The target was the bacterial FAD assembly factor SdhE: MSELPQIPQPIPPADEPRETQIKRLYMRSIRRGIKEMDVILMDYADSKLREMTDGELVTYDALLAENDHDLYQWITGQVETPPTFLDMISEISAHMLKDGGVLTGN

The starting design was a 92-residue minibinder: MSVELLKKNFEKAAKELIKQKENGELEALKSKLKKVEVEFDEKDEEYFLIYSWSNGQEYYMYISPFLKSEEELQQLIDYVEKNKNKYIKKFQ

The two are predicted to dock like this:
């Protein structure tokens, strides 16, 4: 997996409208800069993002702030996922495998 | 949201990239920052600040929701153009 330097994202204000938050997180999901992660996260976000609770959106925002190398290792099971992200990474992994994820070639 | 948040983040990103270079982290990637610019993506009709690396990889920062007007967009474009060469030269 190619790595890019981690570049900090601008922090949105606390009163960000939900629709703005969803759009911002969607664009963050589909434009990672590494094609493997673009595909994995686009697939997941297309299916799940609008159904997330407010708490899940906060967790997803924090997950998207992690670098792609760590995300990929967690999603593929190469490294143990931090407890905060366990449920969400598990869902992303399951979605990737069901819909033809990068690693399975489906 | 405002263009000032994007300007502050641009300076933070530049400082972070310099720190990563001084720590040897960028050399492990065997790539150099080649370009930083604001681009309009016609497919999604959204604006991004794009960092392009010598290995062909690109990092996209979604900026549209931080821009309140075309005036703020132009302010960011001008700001990035004025300041990017100072930082790009450090990464080459």

The site on SdhE had two main parts. A proline-rich loop near the N-terminus, roughly S2 to P12, lay against the binder's first helix, the loop after it and its second and third strands. A mostly basic patch, comprising the target's helical K23, R24 and M27 and the nearby loop residue R31, also faced the binder's strands. All structures and outcomes here came from computation, and none was measured in an assay. Each mutant was built on and compared with the reference, the best design so far, which was initially the starting design. Substitutions always refer to the binder.

In Q20M+D44N, the original helical glutamine had hydrogen-bonded to the target's Q6 backbone, and the loop aspartate had touched target M27 and formed a salt bridge with R31. Predicted binding was preserved, and the reference stood. The methionine lay against target P5, displacing binder L26 as a contact, while the asparagine kept only M27. Both polar interactions therefore seemed dispensable, although opposing effects could have cancelled.

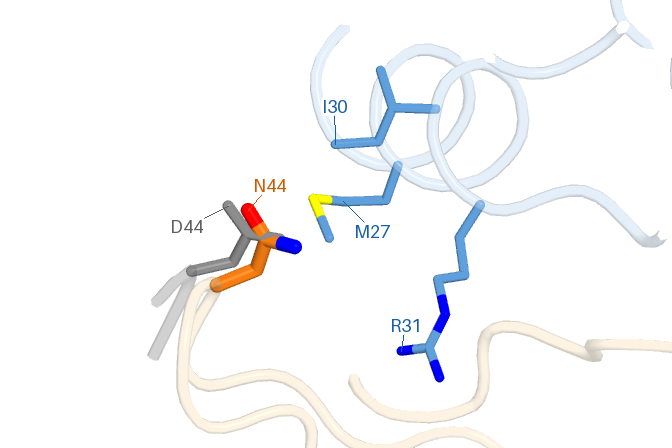
D44N beside target M27, I30 and R31, with the old side chain in gray, the new one in orange and target residues in blue. Here and below, any dashes link polar atoms that lie close in one sampled model; the discussion ignores those that don't recur across predictions.

N9L+D41E replaced a helical asparagine that hydrogen-bonded to the target's P8 backbone and touched P10, and a first-strand aspartate paired with target R31. The mutant was predicted to lose much of its affinity and was dropped. It could not be placed reliably on SdhE. A leucine side chain cannot form the hydrogen bond, but the longer acid may also have contributed.

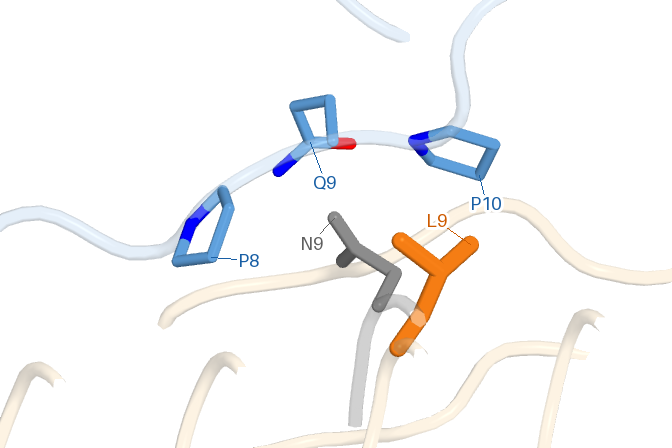
N9L with target P8, Q9 and P10.

E58A removed a third-strand acid that only grazed target L4, R32 and G33. Its computed affinity about equalled that of the reference, which was retained. Alanine remained just as peripheral, suggesting that the side chain contributed little in this setting.

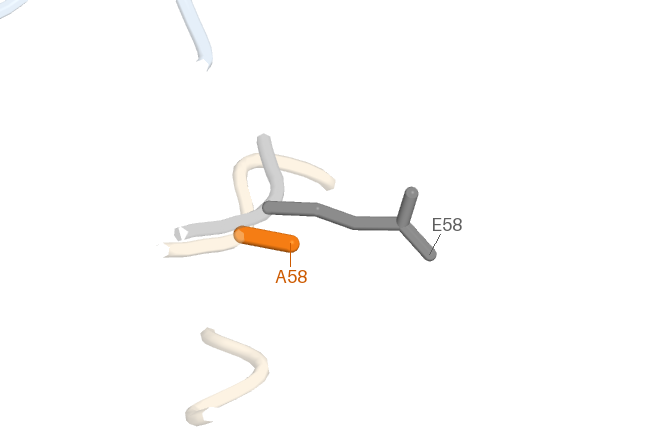
E58A, with no target residue near enough to be drawn.

Y51L+M61T shortened two strand residues, a tyrosine resting on target I7 and a methionine on target P10. Binding was expected to diminish, and neither substitution was kept. The modelled complex was too uncertain for contacts to be read, although smaller side chains plausibly covered the nonpolar loop less well.

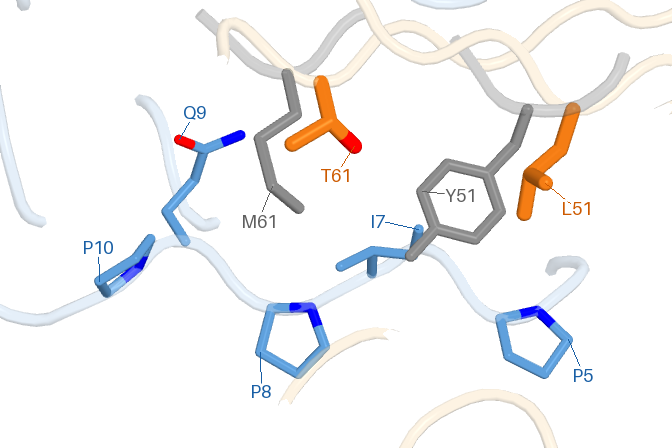
Y51L+M61T with target P5, I7, P8, Q9 and P10.

E58K reversed the charge of the glutamate at the fringe of target L4, R32 and G33. Modelled recognition was intact, and the reference was unchanged. Lysine merely brushed target L4, consistent with a position then indifferent to charge.

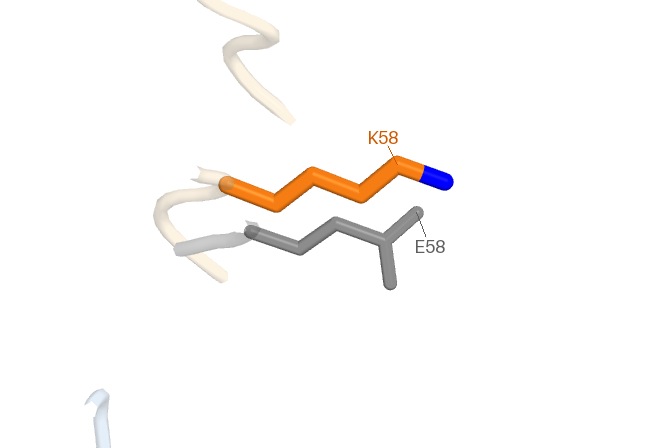
E58K, with no target residue within drawing distance.

L29I+Y60D altered a loop leucine touching target E3, L4 and P5, and a third-strand tyrosine lying against target R31. Predicted binding was enhanced, and this mutant became the reference. The isoleucine touched target S2, E3 and P5, the aspartate added a salt bridge to the R31 contact, and binder L17 reached target I7. Charge pairing offered the likeliest explanation, though the substitutions were not tested separately.

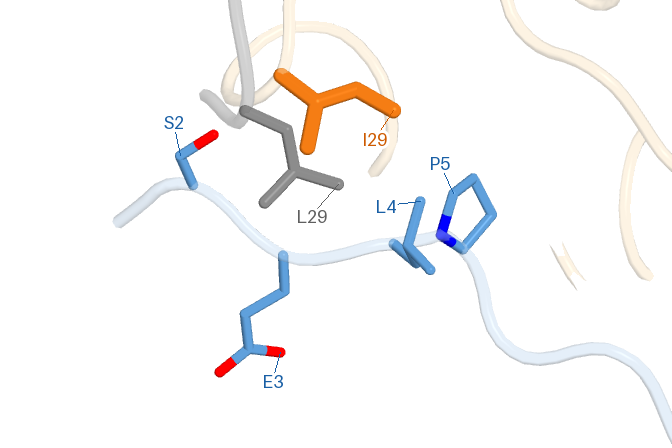
L29I with target S2, E3, L4 and P5.

In F48W+Y59N, the second-strand phenylalanine had rested on target M27 and R31, while the third-strand tyrosine had touched target I7 and hydrogen-bonded to Q9. The mutant was predicted to gain affinity, and both substitutions were carried forward. Tryptophan kept the same partners, and asparagine touched target L4 and I7 and hydrogen-bonded to the P5 backbone. Binder D44 lost its salt bridge. A broader ring over the methionine and arginine, the new backbone bond, or both may have helped.

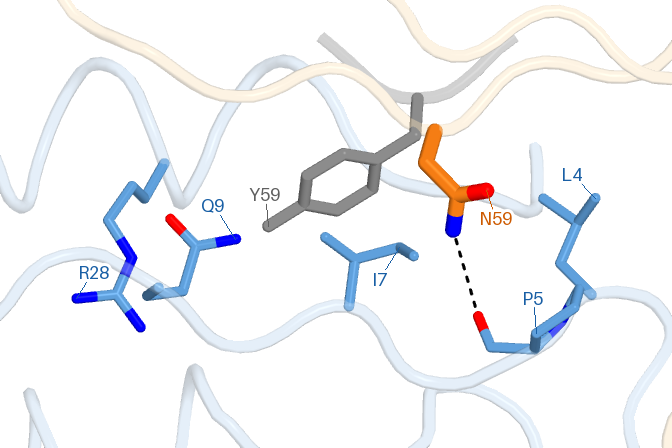
Y59N with target L4, P5, I7, Q9 and R28.

L26Y changed a loop leucine that contacted target P5. Its predicted affinity exceeded that of the reference, which it replaced. Tyrosine covered target L4 as well as P5, and binder E27 came against target E3. This single substitution probably benefited from the wider aromatic face, a good partner for proline rings.

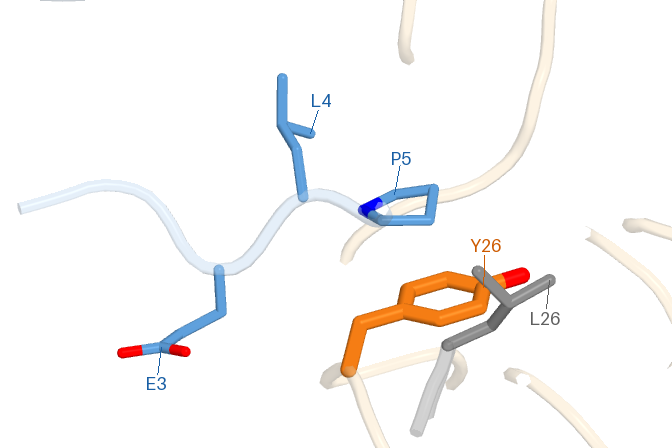
L26Y with target E3, L4 and P5.

L6W+W48E replaced a helical leucine on target P10 and the tryptophan over target M27 and R31. Binding was expected to be greatly diminished, so the reference stayed. The new tryptophan still touched target P10, whereas glutamate paired with R31 but gave up the nonpolar contacts. Binder N9 and K12 also lost hold of target P8. A salt bridge was probably a poor exchange for the ring, although disturbance along the helix could have mattered too.

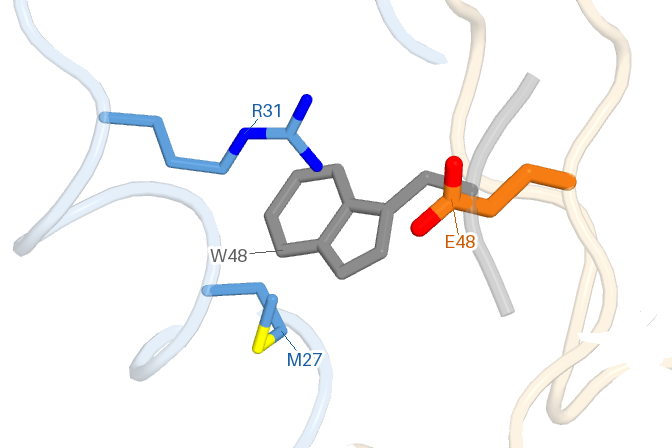
W48E with target M27 and R31.

Y26Q+D60N removed the ring on target L4 and P5 and the charge paired with target R31. Modelled recognition was poorer, and the mutant was set aside. Glutamine retained only target P5. Asparagine still touched target R31 and made hydrogen bonds to R28 and, through its backbone, Q9, but lost the salt bridge. These bonds apparently did not compensate for the ring, the charge or both.

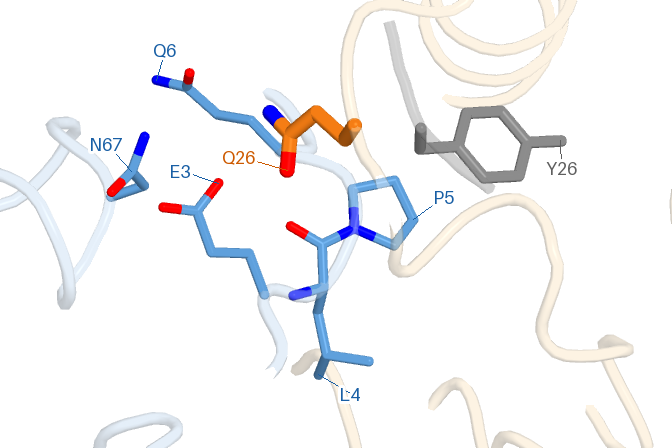
Y26Q with target E3, L4, P5, Q6 and N67.

A13M+W53N exchanged a helical alanine against target P8 and a second-strand tryptophan against target L4 and P5. Predicted binding fell sharply, and the pair was discarded. No dependable arrangement of the complex emerged, so crowding by methionine and loss of aromatic surface both remained conjectures.

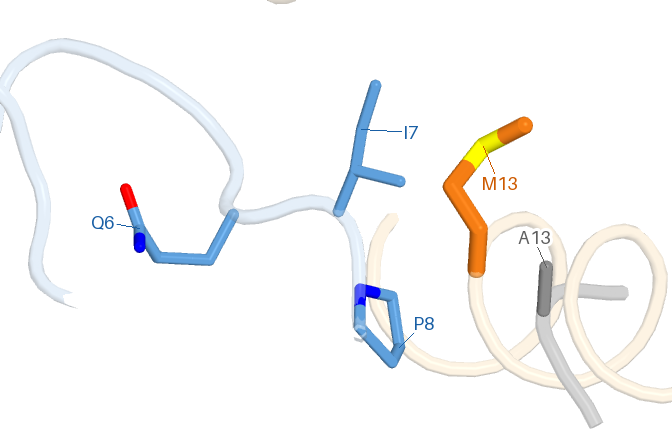
A13M with target Q6, I7 and P8.

A13P+E39Q changed the same alanine on target P8, along with a first-strand glutamate that by then formed a salt bridge with target R31. A large loss of affinity was predicted, leaving the reference in place. Proline touched target I7 and P8, while glutamine had no lasting contact. Proline may have strained the helix, but its effect could not be separated from that of the lost charge.

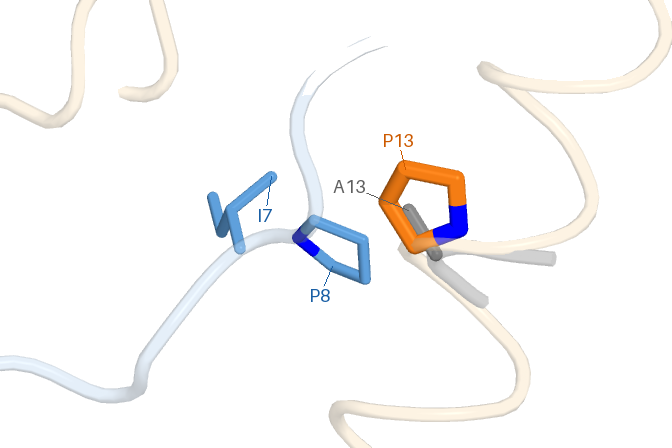
A13P with target I7 and P8.

L17Y enlarged a helical leucine that touched target P5 and I7. Its computed affinity trailed that of the reference, and leucine was retained. Tyrosine reached only P5, and although binder A13 picked up target I7, binder N59 lost its bond to the target backbone and binder E16 its contact with target P8. The ring probably fitted poorly enough to shift the target loop.

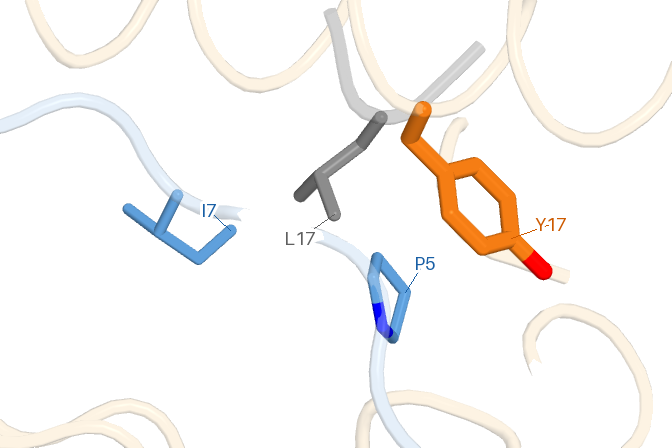
L17Y with target P5 and I7.

M61A truncated the third-strand methionine resting on target P10. Weaker binding was expected, and the substitution was not adopted. Alanine scarcely reached target Q9 and P10, and new contacts from binder D60 and F66 evidently did not make up the difference. Together with the earlier threonine mutant, this suggested a need for a long nonpolar side chain.

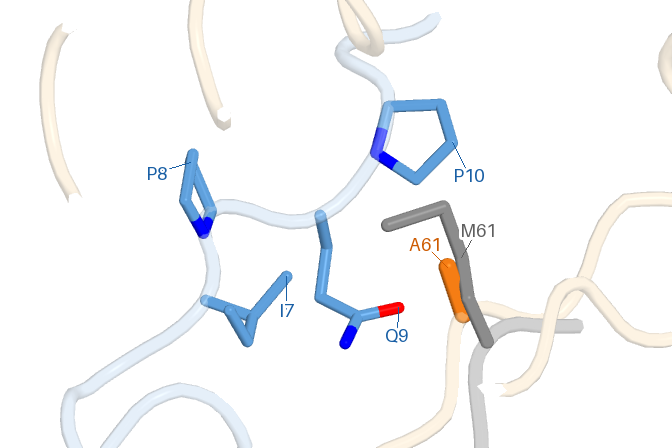
M61A with target I7, P8, Q9 and P10.

S31I+W48D replaced a loop serine that skimmed target E3 and L4, and the tryptophan on target M27 and R31. Predicted recognition was far poorer, and the reference held. Isoleucine met target P5, while aspartate formed a salt bridge with R31 and left M27. Binder Y26 also lost target L4, and binder E39 its salt bridge. Both acids tried at binder position 48 thus accompanied large losses, implicating the missing ring, though neither was tested alone.

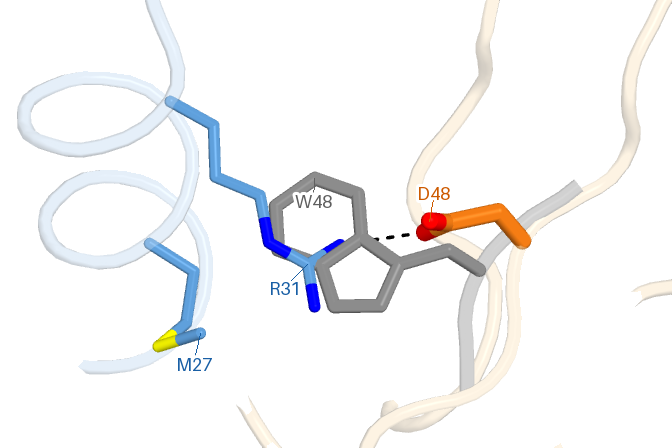
W48D with target M27 and R31.

S31T+N59D altered that marginal serine near target E3 and L4, and the asparagine that touched target I7 and bonded to the P5 backbone. Predicted binding was diminished, and neither change was kept. Threonine gained a hydrogen bond to the target's E3 backbone, but aspartate retained only I7. Unlike an amide, a carboxylate cannot donate a hydrogen bond to a backbone carbonyl, which may explain the decline.

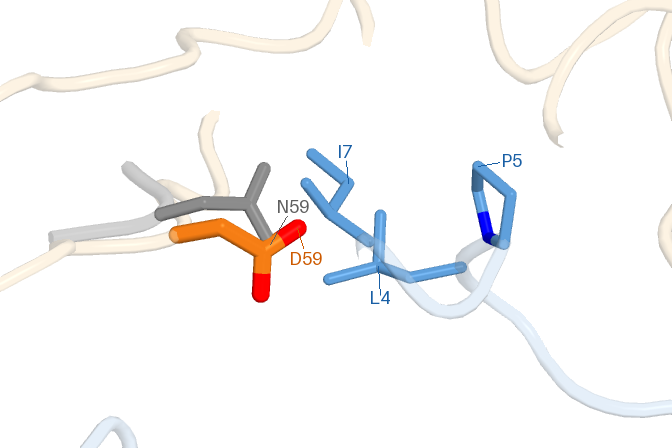
N59D with target L4, P5 and I7.

E16F+I29L replaced a helical glutamate lying on target P8 and restored leucine where the loop isoleucine no longer made a consistent contact. The mutant was predicted to gain affinity and became the reference. Phenylalanine spanned target P5, I7 and P8, and leucine touched P5. Binder Y26 and Q57 gained hydrogen bonds to target N67 and the S2 backbone, respectively, while binder Q20 and E39 lost their polar interactions. Fuller nonpolar coverage of the loop was the likely reason, and either substitution could have contributed.

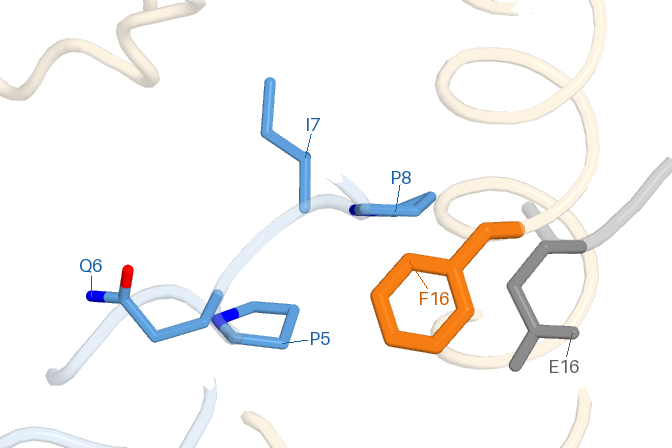
E16F with target P5, Q6, I7 and P8.

The best design overall carried E16F+L26Y+F48W+Y59N+Y60D, had a confidently modelled interface and ranked far above the start in predicted binding: MSVELLKKNFEKAAKFLIKQKENGEYEALKSKLKKVEVEFDEKDEEYWLIYSWSNGQENDMYISPFLKSEEELQQLIDYVEKNKNKYIKKFQ

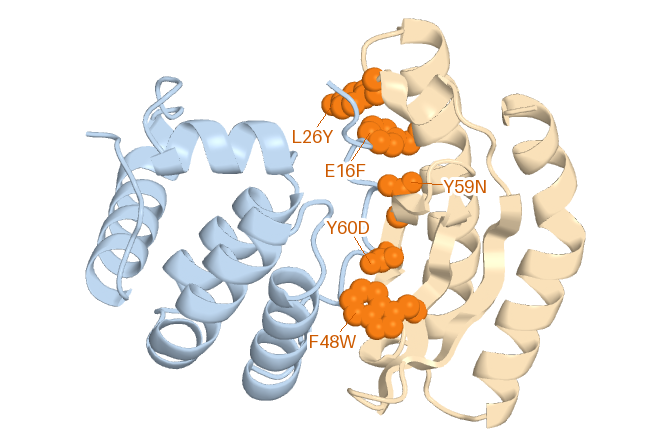
The whole final complex, with the target in pale blue, the binder in pale orange and side chains that differ from the start as orange spheres.

Taken together, the predictions favored a binder that lined the target's L4 to P10 segment with closely fitted nonpolar side chains. Single substitutions supported tyrosine at binder position 26, leucine over tyrosine at 17 and methionine over alanine at 61. Paired substitutions pointed less directly to aromatic rings at 16 and 53, tyrosine at 51 and a small, helix-compatible residue at 13. They also favored asparagines at 9 and 59, whose amides could bond to the target's backbone. Opposite the basic patch, the preferred designs placed a large aromatic residue at binder position 48, over target M27 and R31, with aspartates at binder positions 41 and 60 pairing with that arginine.

Binder positions 20, 44 and 58 tolerated the changes tried in the starting design, although E58 paired with target R31 in the final complex. The changes to avoid, as far as these often paired predictions could resolve them, were acids at binder positions 48 and 59, proline or added bulk at 13, a bulky ring at 17, and shortening of the side chains that covered the target's proline-rich loop.